# Fitting a nanobody to a STAS/SEC14 domain

A phenylalanine sits in a loop of the target, a STAS/SEC14 domain-containing protein from Flavobacteriaceae. The site around it joins a β-strand to a helix that is acidic at one end, hydrophobic in the middle and basic at the other end.

Target sequence: MEKVYSLNFGNLIFYENYVVSIVNEGVEFKKEENDVLLQIARKHFGNIPYGFISYRMYSYSVDPMVYKESSQEENIKAIAIVSSKEVNNLSFEIEKLFFSKELQHFEQLDEAVNWIKNILDSYRPKKAI

Starting nanobody: QVQLVESGGGSVQAGGSLRLSCAASGTISLIYDIGWFRQAPGKEREGVAALSTVSGSTYYADSVKGRFTVSLDNAKNTVYLQMNSLKPEDTALYYCAASLVDVLDNWRESEIDYWGQGTQVTVSA

Folding the sequences together gives this model.
Amino acid sequence: MEKVYSLNFGNLIFYENYVVSIVNEGVEFKKEENDVLLQIARKHFGNIPYGFISYRMYSYSVDPMVYKESSQEENIKAIAIVSSKEVNNLSFEIEKLFFSKELQHFEQLDEAVNWIKNILDSYRPKKAI
Amino acid sequence: QVQLVESGGGSVQAGGSLRLSCAASGTISLIYDIGWFRQAPGKEREGVAALSTVSGSTYYADSVKGRFTVSLDNAKNTVYLQMNSLKPEDTALYYCAASLVDVLDNWRESEIDYWGQGTQVTVSA
């Protein structure tokens, strides 16, 4: 079951244990935007471990320092970046340097969703070894 | 971080007018909807009027339609509530409120991210 939030700078689509962000064309995605995103995600997920998918349908800039802040979120377990080959750039390598947890790039959304779900399986209630 | 400060409350006789102001400061560029709630003694806080900073769309509670007007001055970062044809039933503490998401179709207390401290409006018969 999904829930959609319309923000000044984009849209967030919430699923049971991951969120998909679609940021508007031309936005400068910095600390202030990330703070809003984290505030909404904390309210939505509470204590549930979750994944974040940045679905980059449009061109916008990202200050990689936001990932240092996102690393401090206990319940964010992984970040996936989804973009076509045309929007791939060296910024992904810089972004990986700033995020202390799992961060991966994909060309297709369903690949990112599957990867996120696999990582989140390790945070389900523990079973006997 | 958004701060909201109301002003313009006071006492007025029925049929009179007042204009409330709410000055917004901080990271206000990220506010989606901004507007007004009120709480009468012994009642729950209710949505009064709001507007979208993105589309300019407005919301009004049925009890105030045609009498109240919400507006925004972007240059001053101030939202106004013009209250005309005031009734004793409009007596309440009026709060400025802001949401980071689009909630105009459901302008309810649970959807609000930032609140002001309130300004009293008293309408005497």

Numbering is sequential along each chain and follows no antibody scheme. All structures and outcomes here are model predictions, and none comes from experiment.

That phenylalanine is target F9, and the binder's CDR1 initially meets it with L30. In CDR3, V101 rests against target Y5, L7 and I40, while D102 pairs its backbone with that of target S6. Every change is in the binder, and each variant is compared with the parent sequence, meaning the best design so far.

## 1. L30N/V101A

With L30N in CDR1 and V101A in CDR3, the nanobody is predicted to bind more weakly. The leucine lies against target F9 and E32, and the valine spans strand and helix. The variant cannot be placed reliably. Lost hydrophobic surface is a plausible cause, but neither change can be blamed alone, and both are dropped.

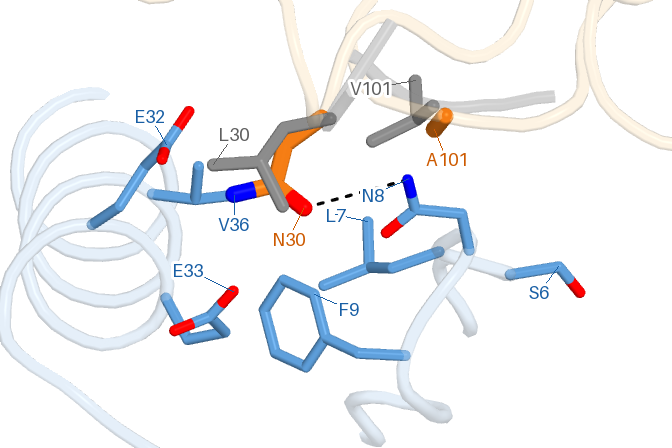
L30N/V101A, with old side chains in gray, new ones in orange, and target residues including L7, F9, E32 and V36 in blue. Throughout, dashed lines are the polar contacts of just the one model drawn; the text follows the consensus of the predictions, so the two can differ.

## 2. V54A

V54A, in CDR2, is computed to be unfavorable. The valine only grazes target N8, yet with alanine the model finds no convincing complex. So slight a contact hardly explains the result, and valine stays.

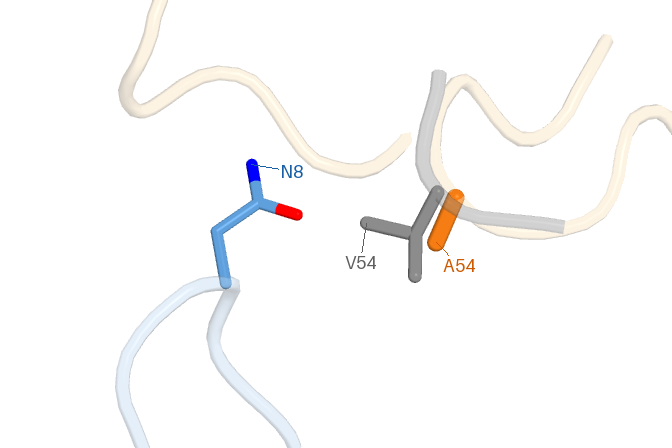
V54A beside target N8.

## 3. L30F

The L30F variant is expected to be a stronger binder and becomes the parent sequence. The ring keeps the leucine's contacts with target F9 and E32 and also reaches E33 and V36, probably covering the junction of loop and helix more fully.

Elsewhere, binder L100 meets target Q39, E111 forms a salt bridge with target K3, and I112 gains a backbone hydrogen bond to target K43. Hydrogen bonds from binder I31 to target N8 and from binder D113 to target Q39 disappear.

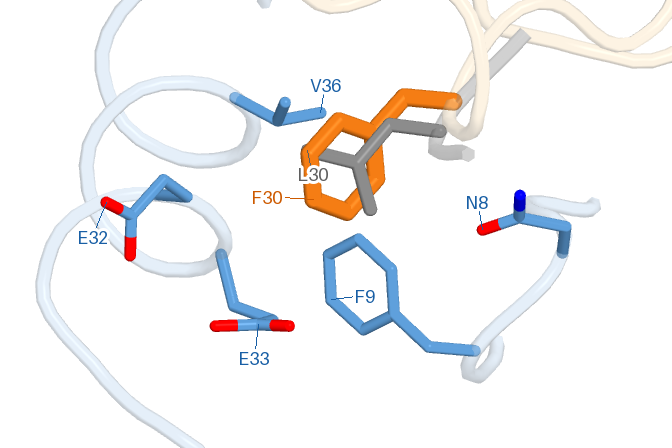
L30F among target N8, F9, E32, E33 and V36.

## 4. L100P

L100P makes the nanobody far less likely to bind, by the model, and is discarded. The CDR3 leucine leans on target Q39, whereas the proline variant has no dependable placement. Proline restricts the backbone and lacks an amide hydrogen, so it may also disturb the neighboring binder residues V101 and D102.

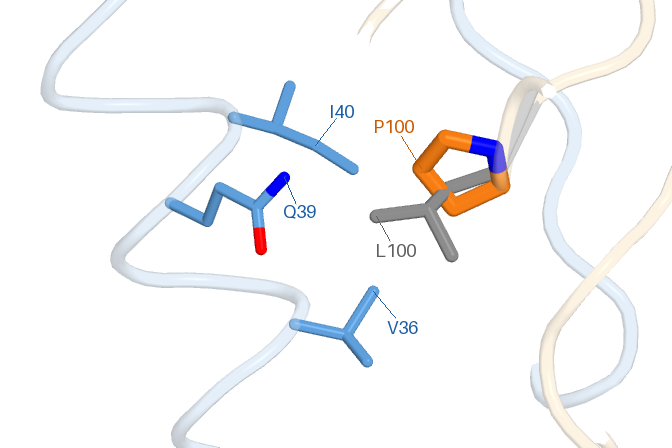
L100P facing target V36, Q39 and I40.

## 5. S52D

Much weaker binding is predicted for S52D, so serine remains. This CDR2 residue has no persistent contact with the target, and the variant yields no trustworthy complex. Contacts offer no explanation, though a new charge might upset the nanobody's own loops.

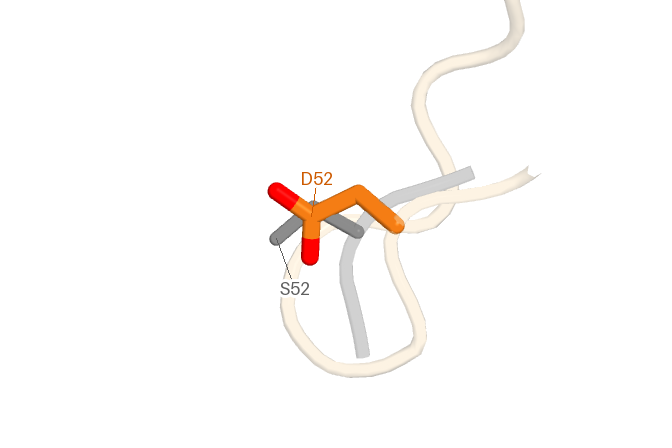
S52D, with no target residue near enough to draw.

## 6. F30K

F30K is computed to be strongly unfavorable and is set aside. The ring covers target F9, E32, E33 and V36, and with lysine the model cannot settle on a binding mode. Although the glutamates might seem to invite a positive charge, this position appears to need broad nonpolar packing.

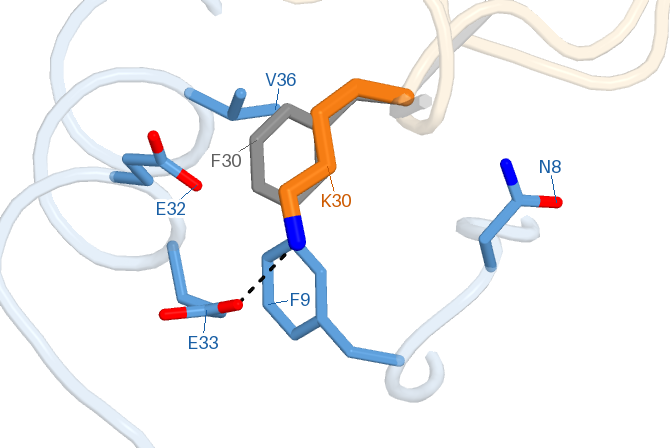
F30K near target F9, E32, E33 and V36.

## 7. S52N

The S52N variant is expected to be a much weaker binder. Again there is no lasting target contact to lose and no reliable complex afterward. Asparagine is neutral, so charge alone cannot explain both results here. The nanobody may need something as small as serine, which is retained.

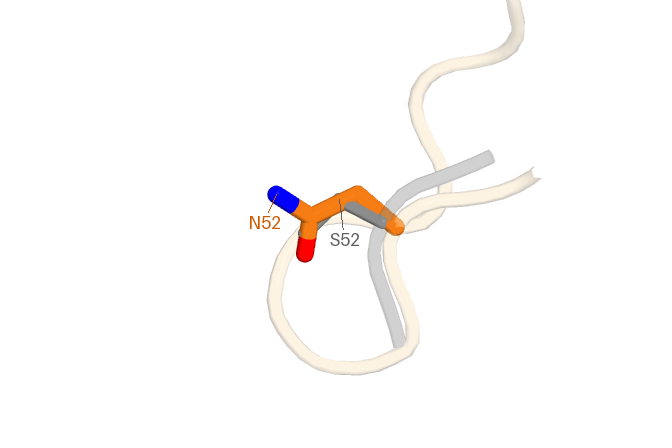
S52N, shown without any nearby target residue.

## 8. S29R

With S29R, the nanobody is predicted to bind more tightly, and the change is carried forward. This CDR1 position keeps its backbone hydrogen bond to target N8, while the arginine adds salt bridges to target E32 and E33. A long, positive side chain here seems to serve the acidic end of the helix while leaving binder F30 in place.

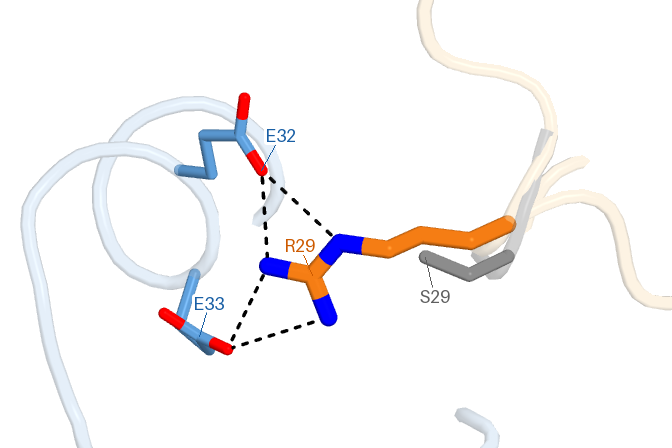
S29R with target E32 and E33.

## 9. D33N/V54N/S110E

Together, D33N/V54N/S110E are computed to be favorable, and all enter the parent sequence. Binder position 33, in CDR1, has no steady partner before or after. In CDR2, N54 turns a glancing contact with target N8 into a hydrogen bond, and in CDR3, E110 keeps the serine's backbone hydrogen bond to target K43.

Binder F30 and I31 also gain backbone hydrogen bonds to target N8. Better pairing around that residue may contribute, but the individual effects cannot be separated.

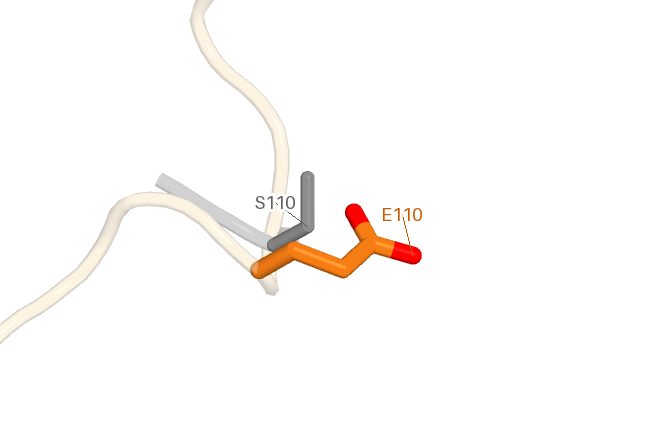
S110E, with no target residue within drawing distance.

## 10. T27R/D113Y

By the model, T27R/D113Y is more likely to bind, and both changes are kept. Binder T27 only brushes target E32, whereas arginine lies along it and forms a salt bridge with target D35. Binder R29 meanwhile loses its packing against E32.

In CDR3, D113 has by now acquired a salt bridge with target K43, which tyrosine trades for packing across target Q39, I40 and K43. The gain could come from charge pairing at one end of the helix, aromatic coverage at the other, or both.

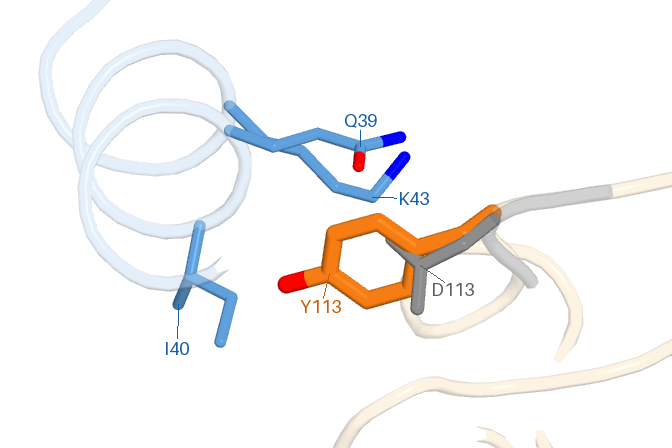
D113Y against target Q39, I40 and K43.

## 11. E111G

E111G leaves predicted binding about the same, so the parent sequence stands. The CDR3 glutamate pairs with target K3 and both hydrogen-bonds to and rests against target Y5, while glycine merely skims target K43. Those interactions apparently add little overall, perhaps because they compete with water.

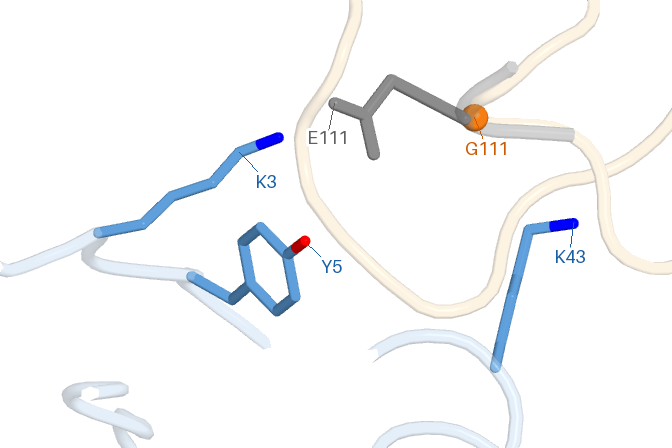
E111G with target K3, Y5 and K43.

## 12. F30N

The F30N variant is predicted to bind far more weakly and is not kept. Asparagine still touches target F9 and V36 and hydrogen-bonds to target E32, but packing on the two glutamates and the backbone bond to target N8 are gone. Binder R27 also comes close to the like charge of target K31. A small polar amide seems a poor substitute for the ring's surface.

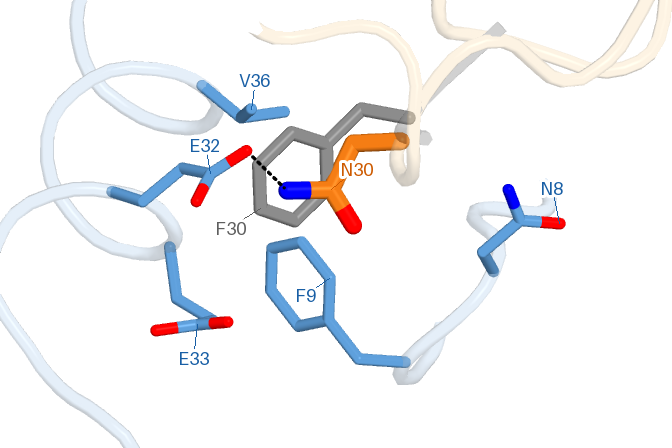
F30N amid target N8, F9, E32, E33 and V36.

## 13. R29K

R29K is computed to be roughly neutral, and arginine stays. Lysine preserves the backbone hydrogen bond to target N8 and the salt bridge to target E32, but loses the bridge to E33. A positive charge near the acidic patch may matter more than engaging both glutamates.

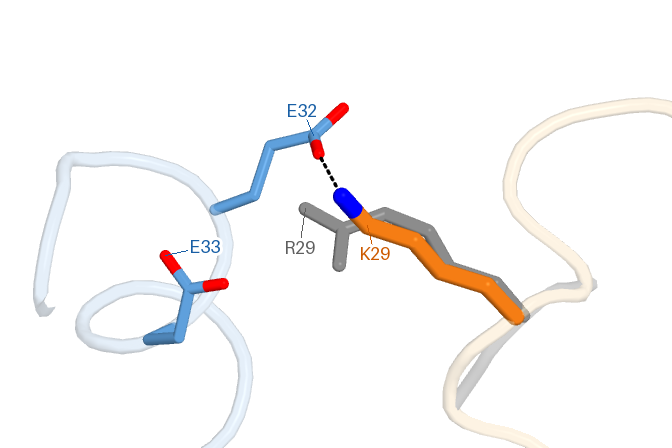
R29K beside target E32 and E33.

## 14. R27Y/R108Q/E111V

Combining R27Y/R108Q/E111V is expected to give a weaker binder, and none of them is adopted. Y27 still lies against target E32 but cannot form the salt bridge to D35. Binder position 108 has no consistent target contact either way. V111 gives up target K3 and Y5 and scarcely reaches K43.

Since E111G sheds the same contacts with little effect, suspicion falls on R27Y, although no variant isolates it.

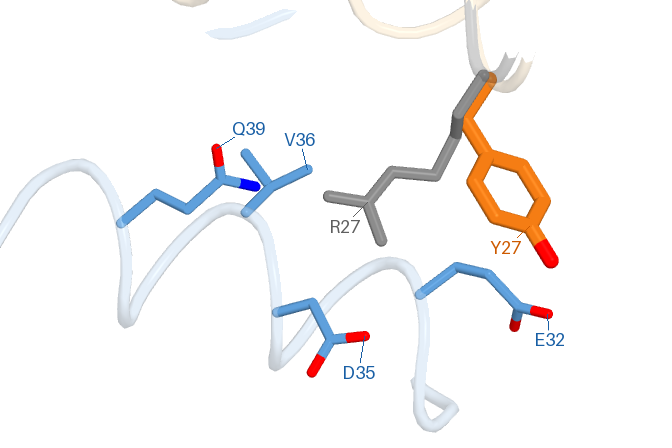
R27Y near target E32, D35, V36 and Q39.

## 15. F30Y

F30Y is about as likely to bind as the parent sequence, by the model, so phenylalanine remains. Tyrosine covers the same target F9, E32, E33 and V36, adding packing on N8 and a hydrogen bond to E33. However, binder positions 29 and 30 lose their backbone bonds to target N8, and binder R27 approaches the positive target K31. The shared ring probably matters most, with the other differences being small or offsetting.

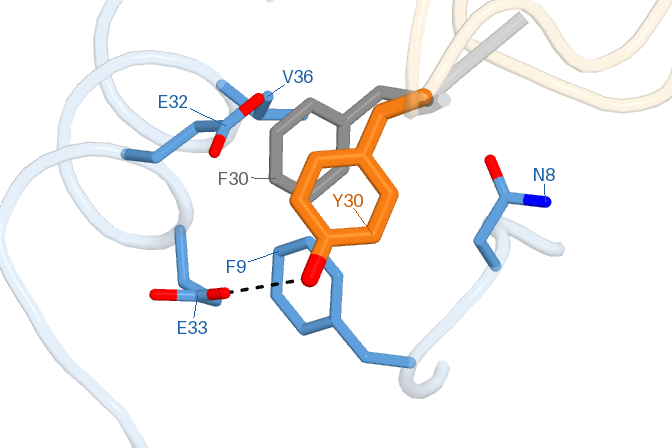
F30Y surrounded by target N8, F9, E32, E33 and V36.

## What the target wants

The best design is variant 10, which carries T27R/S29R/L30F/D33N/V54N/S110E/D113Y. It is predicted to bind far more tightly than the starting nanobody, and its interface is modelled with confidence.

Final sequence: QVQLVESGGGSVQAGGSLRLSCAASGRIRFIYNIGWFRQAPGKEREGVAALSTNSGSTYYADSVKGRFTVSLDNAKNTVYLQMNSLKPEDTALYYCAASLVDVLDNWREEEIYYWGQGTQVTVSA

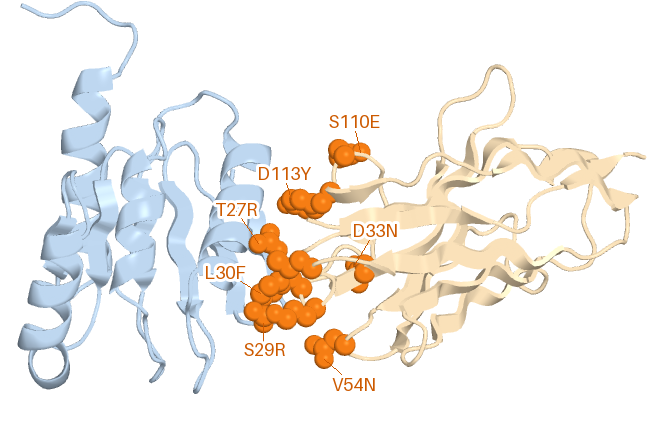
The final complex, with the target in pale blue, the binder in pale orange, and side chains that differ from the start as orange spheres.

The predictions favor an aromatic ring at binder position 30, over target F9 and V36, with a positive side chain at 29 for the neighboring glutamates. Both positions also make backbone hydrogen bonds to target N8. Arginine at 27, facing target D35, and tyrosine at 113, across target Q39, I40 and K43, are favored as a pair.

The rest of the modelled interface rests largely on original residues: binder Y32 and D102 along the target strand, and hydrophobic L100 and V101 around target I40. Binder E111 looks well connected but tolerates glycine.

The predictions argue against lysine or asparagine at binder position 30, proline at 100 and alanine at 54. They also strongly disfavor aspartate or asparagine at 52, even though the serine there makes no steady contact with the target.